# Paired VH and VL edits in an antibody Fv against 6-carboxy-5,6,7,8-tetrahydropterin synthase

The target is 6-carboxy-5,6,7,8-tetrahydropterin synthase from Caldilineae, and the binder is an antibody Fv made of a VH and a VL chain.

Target sequence: MYTLAIRRSFIAQRLPAAGGREGGLRSHHYLAEFMLEGEGLDSNGYLVDFEDLGVQVEAVIDAFRDQTLDEIDAFAGLHPSIELFSRILCQRLDDLLYAPNVAAISIKLWEDEQAWAAYDLERA

Starting design, VH and VL: VH: EVQLQQSGAELVKAGASVKLSCPASGLSITDFGMHWVKQRPEQGLEWIGRIFPEAGDIKFDPKFQGKATITADTSSNTAYLQLSSLTSEDTAVYYCARMAASEEDYWGQGTTLTVSS VL: DIQMTQSSSSFSVSLGDRVTITCKATEDVHGWLAWYQQKPGSAPRLLISGASTLRTGVPSRFSGSGSGKDYTLSITSLQTEDVATYYCQQYFKVPRTFGGGTKLEIK

In silico complex, binder last:
């Protein structure tokens, strides 16, 4: 299995889980690491061209960058936790990425230096 | 089999209120959002709002604030749309739907509401 | 709110035609765009989600494309059963909003 990863950071806003009088929008600095796995390389020796992957990853992140996550329908009215957000980001990249030699996509998402959540997706 | 079995047609006088029901079977309304859509022949489809019963979250299009109330009863697995102060503008077909877009949709058959003077 | 505009309210078409229906958003919806088909007396049917993902049971002559604010539904080799009204819907932000619809009519 070949593995590669790409990281991007971005800022988005959300309400606190508790809400209420303390609950103005707060900015959160996210670090997203997308990891791709596969057994085959293309004719250039790549699992995926990093420039092409970078374009797709930016497209995924751009929908959320500088947005109020609580307004985004994909969260289904749930608190935009890093667990839920990691799944949404991973599934969106899976939808956009044309790379038949990639067998799995995973994401690790930090909202601070110490805490992260992950979502793993095996491609059919 | 998933079914959204909407209540039957309603004929109601202007100024009254009506409560339309959307009992669901084959899925739990607590697991998914239930949406309401209005259709007048000349205006096409209008999203009214939705409820996520588990989250307790209700959203409306601002055009329907004060007109529409969306509720759910999880024990009967039923979503409701109440319309108040009915006018002729409320004459329409009202659909309930599970609109998950990334998964399969399920739509009720629609309830025709006619508001008479 | 994000407004969705379908520039044509109707098309006159012939069987076998290639038909293109367009939809424009007032804000970037990032590909969170659905296409619905509706026939008289029936509820809408989801054809395409995610701008380009064809739903189960929808014939392959339907396709969707676009990004940003501009989206397109295409039907190749139009069939009799494709005569309907087609709506786009953005589901990026609440409230969800539909386009005004595009009705296909046989010449």
């Amino acid at each position: 299995m070949y593995t590669l990863a790409i990281r991007r950071s971005f800022i988005a806003q959300r309400l606190p889980a508790a809400g209420g009088r303390e609950g103005g929008l707060r900015s959160h600095h996210y670090l997203a690491e997308f990891m791709l796995e596969g057994e085959g390389l293309d004719s250039n020796g790549y699992l995926v061209d990093f420039e092409d992957l970078g374009v797709q990853v930016e497209a995924v992140i751009d929908a959320f960058r500088d947005q109020t996550l609580d307004e985004i329908d994909a969260f289904a009215g749930l608190h935009p936790s890093i667990e839920l957000f990691s799944r949404i980001l991973c599934q969106r990249l899976d939808d956009l990425l044309y790379a038949p030699n990639v067998a799995a996509i995973s994401i690790k998402l930090w909202e601070d230096e110490q805490a992260w959540a992950a979502y793993d997706l095996e491609r059919a | 089999e998933v079914q959204l079995q909407q209540s039957g047609a309603e004929l109601v006088k202007a100024g009254a209120s009506v409560k339309l029901s959307c009992p669901a079977s084959g899925l739990s309304i607590t697991d998914f959002g239930m949406h309401w859509v209005k259709q007048r022949p000349e205006q096409g489809l209008e999203w009214i709002g939705r409820i996520f019963p588990e989250a307790g979250d209700i959203k409306f299009d601002p055009k329907f604030q004060g007109k529409a109330t969306i509720t759910a009863d999880t024990s009967s697995n039923t979503a409701y749309l109440q319309l108040s102060s009915l006018t002729s503008e409320d004459t329409a077909v009202y659909y309930c739907a599970r609109m998950a877009a990334s998964e399969e949709d399920y739509w009720g058959q629609g309830t025709t509401l006619t508001v008479s003077s | 709110d994000i407004q969705m505009t379908q520039s044509s309210s109707s098309f006159s078409v012939s069987l076998g035609d290639r038909v293109t229906i367009t939809c424009k958003a007032t804000e970037d919806v990032h590909g969170w765009l659905a296409w619905y088909q509706q026939k008289p007396g029936s509820a809408p049917r989801l054809l395409i989600s995610g701008a380009s993902t064809l739903r189960t049971g929808v014939p392959s002559r339907f396709s969707g494309s676009g990004s940003g604010k501009d989206y397109t539904l295409s039907i190749t080799s139009l069939q009799t059963e494709d005569v309907a009204t087609y709506y786009c819907q953005q589901y990026f932000k609440v409230p969800r909003t539909f386009g005004g619809g595009t009705k296909l009519e046989i010449k």

Every structure and every outcome described here is computed, not measured. Residues are numbered sequentially along each chain, so antibody numbering schemes do not apply.

## The site and the starting interface

The site combines helical residues, from Asp62 to Asp95, with loop residues including Gln67, Ile72 and the stretch Ala76, Gly77 and Leu78. Acidic side chains (Asp62, Glu71, Asp73, Asp95) lie among small or apolar ones (Ala63, Ala74, Leu84, Ile88), with Arg87 and Arg92 adding positive charge.

In the starting model, VH Phe52 and Asp57 cover target Ala76 and Gly77. VL does more: His30 lies against Asp62 and Ala63, Trp32 against Phe64, Ala74 and Arg92, and Phe92 against Ala63 and Ile72. VL Lys93 and Arg96 form salt bridges with target Glu71 and Asp73. VL Asp28 sits near target Asp62, a pairing of like charges.

## Trial 1: VH S102L and VL W32F

This pair of edits is predicted to improve binding, and both are carried forward. VH Ser102, in CDR-H3, has no steady target contact. Leu102 rests on target Arg87 and Ile88, and its backbone hydrogen-bonds to Arg87. VL Phe32 keeps the contacts of Trp32 and adds Ile88. The likely reason is added apolar contact around Ile88, though the trial cannot divide the credit.

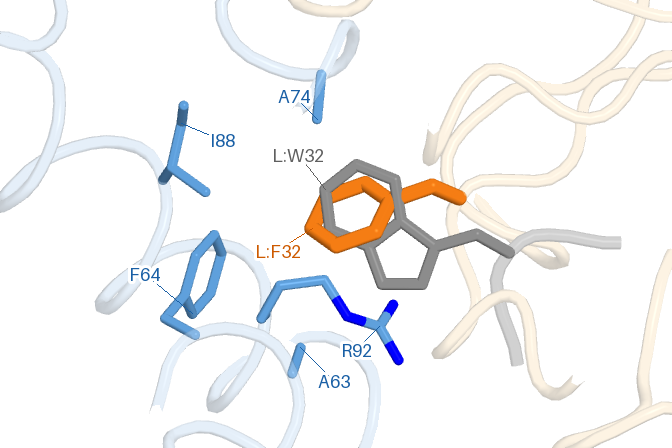
Close-up of VL W32F, with the old side chain gray, the new one orange and target residues Phe64, Ala74, Ile88 and Arg92 in blue. Here and below, any dashes link polar atoms that lie close in one sampled model; some don't hold up in repeat predictions, and the text doesn't count them.

## Trial 2: VL H30E and VL G50W

Together, these edits are predicted to impair binding severely, so the best design so far stands. Before the change, VL His30 touches target Ala63, and the backbones of His30 and Gly50 both hydrogen-bond to Arg92. Afterwards neither new residue is placed with confidence, so no replacement contacts can be read. A negative Glu30 close to target Asp62 would plausibly be repelled, but the large Trp50 could equally be at fault.

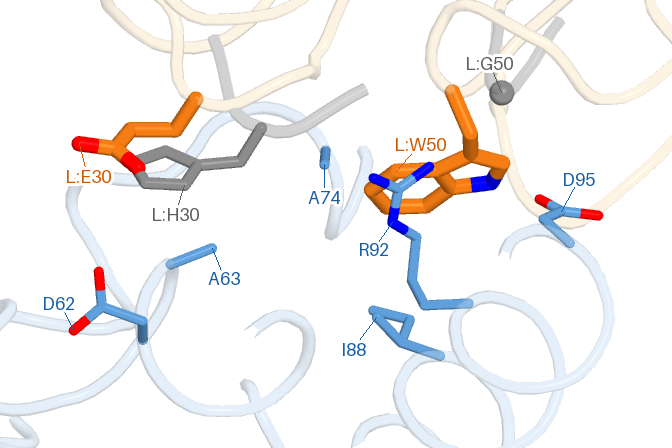
Close-up of VL H30E and G50W, with target residues Asp62, Ala63, Arg92 and Asp95.

## Trial 3: VH F52L and VL G50L

The calculation disfavors this combination, and neither edit is kept. VH Leu52 still lies against target Gly77, as Phe52 does. VL Leu50 loses the backbone hydrogen bond to Arg92 and only grazes Arg92 and Asp95. An apolar side chain beside these two charged residues probably offers little in return.

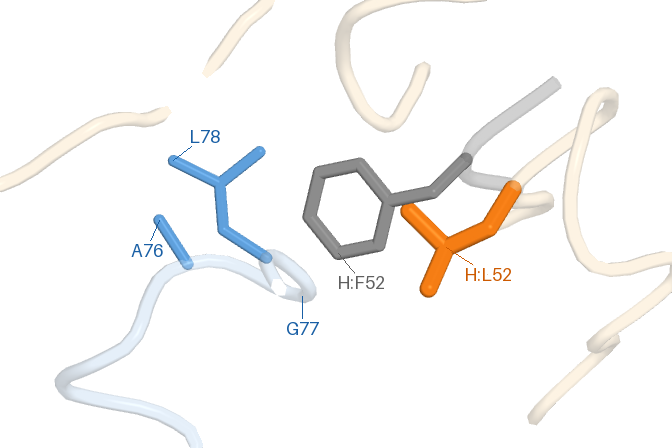
Close-up of VH F52L, with target residues Ala76, Gly77 and Leu78.

## Trial 4: VH F52N and VH A101G

This pair is expected to enhance affinity by a large margin, and it joins the best design so far. VH Phe52 lies against target Gly77. The side chain of Asn52 instead hydrogen-bonds to the backbone of Ala76 and touches Leu78. Nearby, VH Phe32 gains contact with Leu78 and VH Arg50 with Ala76, while the VH Glu103 salt bridge with Arg87 disappears. A polar amide plausibly suits this exposed loop backbone better than a ring does. Residue 101 has no steady target contact before or after, so its share is unknown.

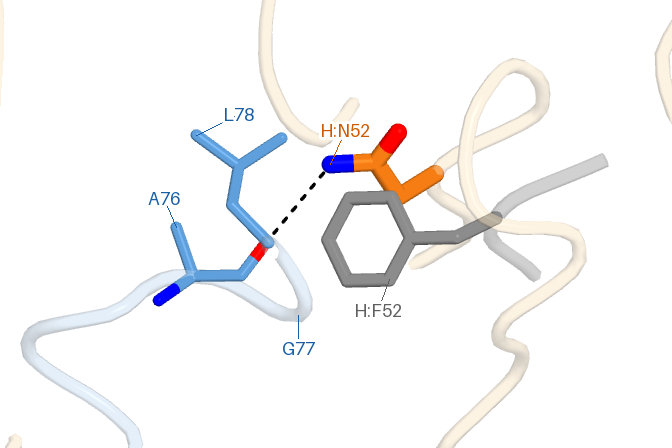
Close-up of VH F52N, with target residues Ala76, Gly77 and Leu78.

## Trial 5: VL G50N and VL T53V

The two edits are predicted to impair binding and are dropped. VL Asn50 trades the backbone hydrogen bond of Gly50 for side-chain hydrogen bonds to target Arg92 and Asp95. VL Thr53 hydrogen-bonds to Asp95, whereas Val53 only packs against it. VL Ser52 also loses its hydrogen bond to the Asp95 backbone. Replacing a hydroxyl with an apolar group beside an acid is a likely cost, although Asn50 may contribute too.

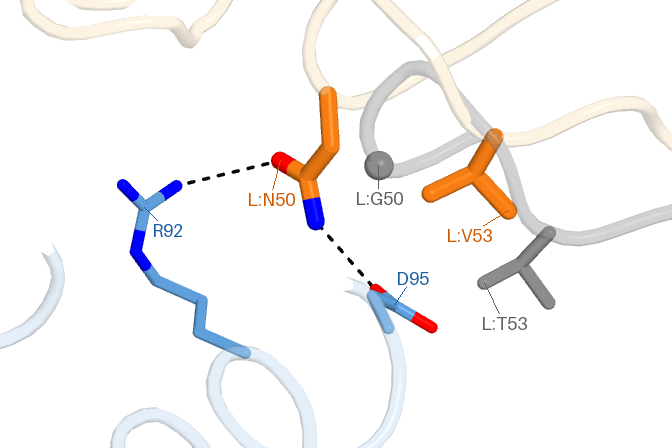
Close-up of VL G50N and T53V, with target residues Arg92 and Asp95.

## Trial 6: VL S52Q and VL R96S

This pair is expected to reduce affinity, and the best design so far is unchanged. VL Gln52 keeps the side-chain hydrogen bond to the Asp95 backbone. VL Arg96 forms a salt bridge with target Asp73, while Ser96 manages only a hydrogen bond. Losing a positive charge opposite Asp73 is the simplest explanation, but contacts in VH also shift, including the loss of Phe32 from Leu78.

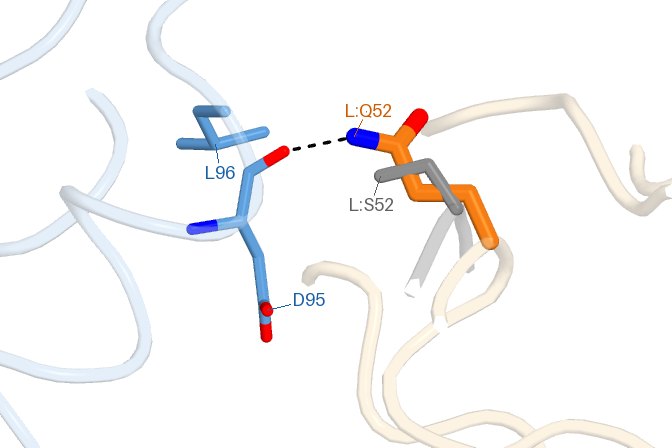
Close-up of VL S52Q, with target residues Asp95 and Leu96.

## Trial 7: VH F32I and VL Y91L

The calculation disfavors these edits, and they are not carried forward. VH Phe32 touches target Leu78; Ile32 has no steady contact. VL Tyr91 lies on Ala74 and shares a backbone-to-backbone hydrogen bond with it, whereas Leu91 only skims Asp73. VH Leu102 also loses its contacts with Leu84, Arg87 and Ile88. Both replacements remove an aromatic ring that was in contact, which probably matters, but the trial does not say which loss weighs more.

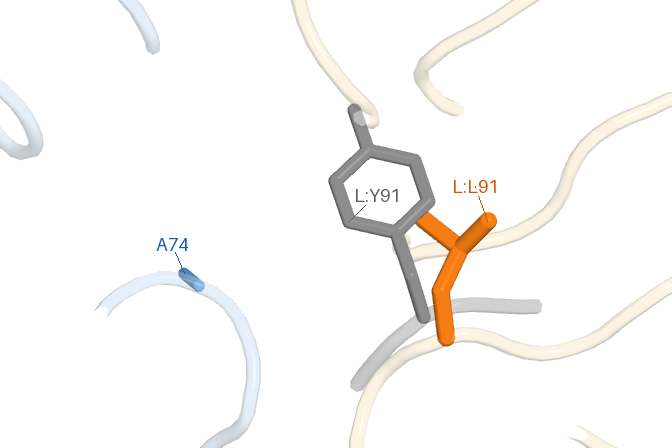
Close-up of VL Y91L, with target residue Ala74.

## Trial 8: VH G33S and VL T53S

This combination is predicted to leave binding about where it was, and it is not adopted. VH Ser33 gains a side-chain hydrogen bond to the backbone of target Ala76. VH Asn52 moves its own from Ala76 to Gly77, and VH Phe32 and Asp57 lose their contacts with Leu78 and Gly77. VL Ser53 keeps the hydrogen bond to Asp95, as expected of another hydroxyl. Gains and losses appear to offset each other.

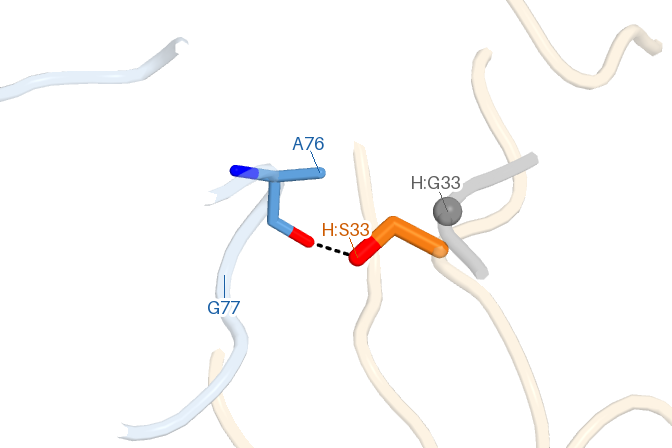
Close-up of VH G33S, with target residues Ala76 and Gly77.

## Trial 9: VH D31R and VL G31V

Made together, these edits are expected to reduce affinity, and both are set aside. Neither position changes its own contact: VH residue 31 stays at the edge of target Leu78, and VL residue 31 at the edge of Arg92. The losses lie next door, where VL Gly50 and Ser52 give up hydrogen bonds to Arg92 and to the Asp95 backbone. The contacts do not show which edit causes this.

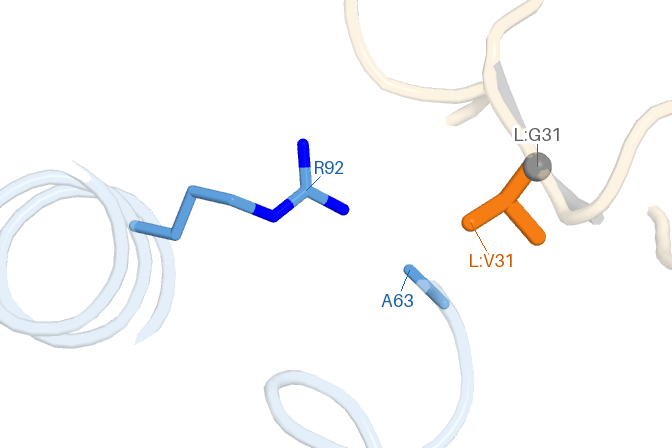
Close-up of VL G31V, with the old binder laid onto the new pose and target residues Ala63 and Arg92.

## Trial 10: VL Y91W and VL K93Y

The pair is predicted to impair binding, so the best design so far remains. VL Trp91 still lies on target Ala74 but loses the backbone hydrogen bond that Tyr91 shares with it. VL Lys93 hydrogen-bonds to Gln67; Tyr93 merely brushes Asp73. Removing a positive charge from a neighborhood containing Glu71 and Asp73 is a plausible cost.

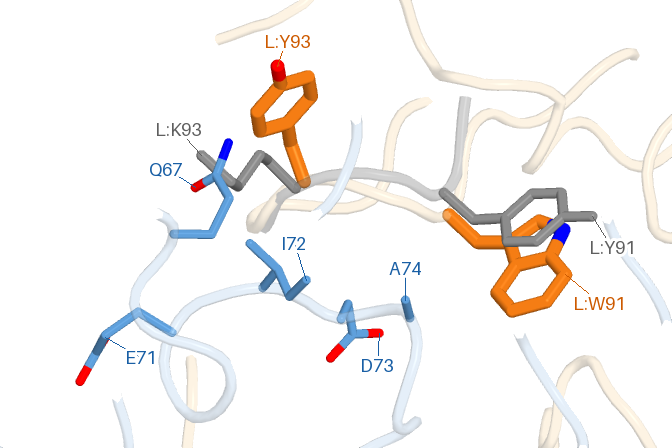
Close-up of VL Y91W and K93Y, with target residues Gln67, Glu71, Asp73 and Ala74.

## Trial 11: VL H30Y and VL V94S

This pair is favored by the calculation, and both edits are carried forward. VL Tyr30 repeats the contacts of His30: it lies on target Asp62 and Ala63, with a backbone hydrogen bond to Arg92. VL Val94 packs against Asp73, whereas Ser94 makes only marginal contact with Glu71 and Asp73. These contacts do not explain the gain, and the two edits are not separated.

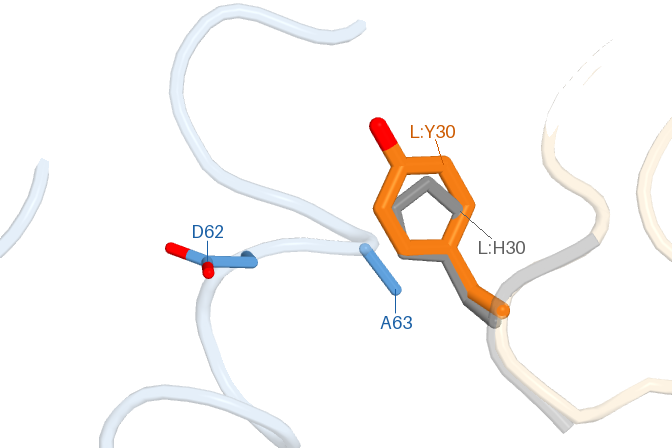
Close-up of VL H30Y, with target residues Asp62 and Ala63.

## Trial 12: VH N52D and VH L102G

These edits are predicted to impair binding severely and are rejected. VH Asp52 loses the hydrogen bond to the Ala76 backbone and lies on target Gly77 instead. VH Leu102 covers Leu84, Arg87 and Ile88; Gly102 barely reaches Gln91. Losing that apolar side chain probably costs much, but the change at residue 52 may also contribute.

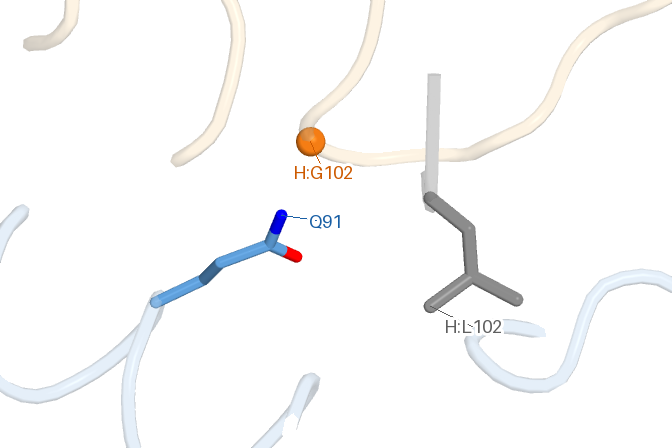
Close-up of VH L102G, with the old binder laid onto the new pose and target residue Gln91.

## Trial 13: VH L102E and VL R96M

The calculation strongly disfavors this pair, and the best design so far is kept. VH Glu102 leaves the Leu84, Arg87 and Ile88 patch and packs on target Ala76, making no salt bridge with Arg87. VL Met96 still touches Asp73 but, being uncharged, cannot keep the salt bridge of Arg96. Both losses plausibly hurt, in unknown proportion.

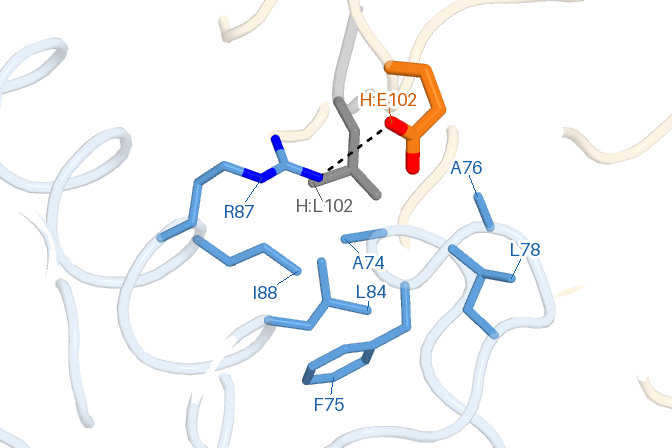
Close-up of VH L102E, with target residues Ala76, Leu84, Arg87 and Ile88.

## Trial 14: VH R50E and VL G31N

Binding is predicted to suffer badly from this combination, which is discarded. VH Arg50 forms a salt bridge with target Asp73 and touches Ala76. Glu50 places a negative charge near the same aspartate, so repulsion is the likely main cost. VH Lys59 gains a salt bridge with Asp73, evidently without making up the difference. VL Asn31 stays at the edge of Arg92, as Gly31 does.

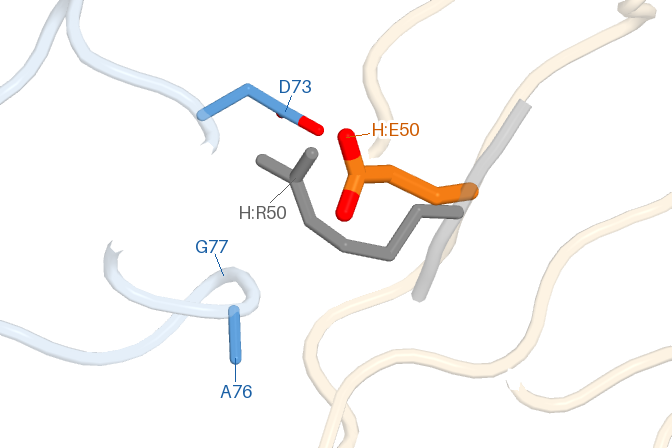
Close-up of VH R50E, with target residues Asp73, Ala76 and Gly77.

## Trial 15: VH F32L and VL G31A

These edits are expected to reduce affinity and are not retained. VH Leu32 hardly touches target Leu78, where Phe32 packs; the smaller, non-aromatic side chain probably covers less of it. VL Ala31 keeps the slight contact with Arg92, but VL Phe32 loses Ile88 and VL Gly50 loses its backbone hydrogen bond to Arg92. Either edit could be involved.

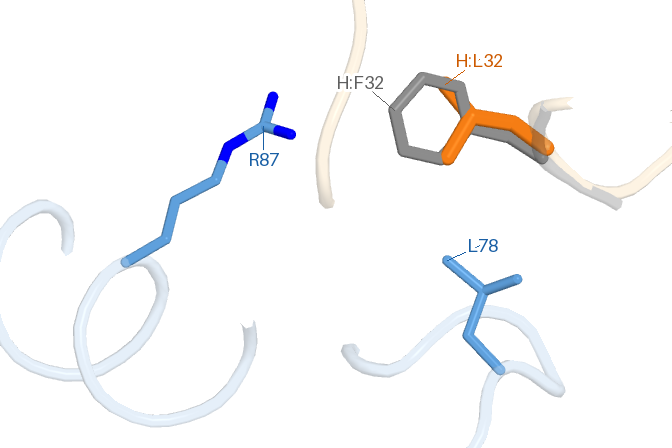
Close-up of VH F32L, with target residues Leu78 and Arg87.

## Trial 16: VL S52V and VL F92Y

The predicted effect is close to neutral, and neither edit is carried forward. VL Tyr92 keeps the contacts of Phe92 with target Ala63, Ile72 and Asp73, and adds a side-chain hydrogen bond to the Ala63 backbone. VL Val52 packs on Asp95, which Ser52 barely meets. Why these extra contacts bring no predicted gain is not clear from the model.

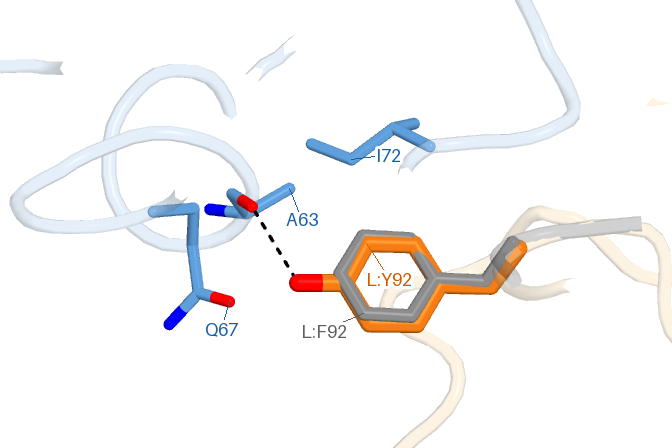
Close-up of VL F92Y, with target residues Ala63, Gln67 and Ile72.

## The final design

The overall best is the design reached in trial 11. It carries S102L, F52N and A101G in VH, and W32F, H30Y and V94S in VL. Its binding is predicted to be far better than that of the starting design.

Final design, VH and VL: VH: EVQLQQSGAELVKAGASVKLSCPASGLSITDFGMHWVKQRPEQGLEWIGRINPEAGDIKFDPKFQGKATITADTSSNTAYLQLSSLTSEDTAVYYCARMAGLEEDYWGQGTTLTVSS VL: DIQMTQSSSSFSVSLGDRVTITCKATEDVYGFLAWYQQKPGSAPRLLISGASTLRTGVPSRFSGSGSGKDYTLSITSLQTEDVATYYCQQYFKSPRTFGGGTKLEIK

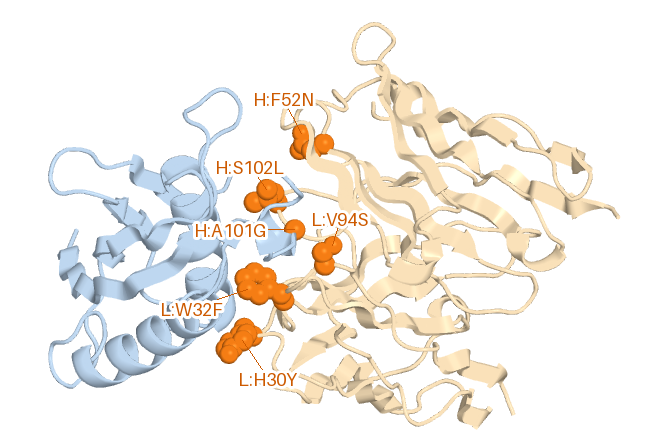
The whole final complex, with the target pale blue, the binder pale orange and the side chains that differ from the start shown as orange spheres.

## What this target wants from a binder

The predictions favor positive charge facing the acidic patch. VH Arg50 and VL Arg96 both pair with target Asp73, and VL Lys93 reaches Gln67 near Glu71. Every replacement tried at these positions scores worse, though always alongside a second edit.

They also favor an apolar side chain at VH 102, against Leu84, Arg87 and Ile88: leucine appears in a gain, glycine and glutamate in large losses. Aromatic residues suit VH 32, beside Leu78, and VL 91, on Ala74. At VL 92, phenylalanine and tyrosine look interchangeable. At VH 52, asparagine, which hydrogen-bonds to the Ala76 backbone, looks better than phenylalanine, leucine or aspartate.

Near Arg92 and Asp95, VL Gly50 is best left alone, since tryptophan, leucine and asparagine all accompany losses. VL 53 seems to need a hydroxyl, from threonine or serine. Things to avoid are new negative charge near Asp62 or Asp73 and, more tentatively, any side chain at VL 31. Because all edits came in pairs, these lessons are predictions to test one residue at a time.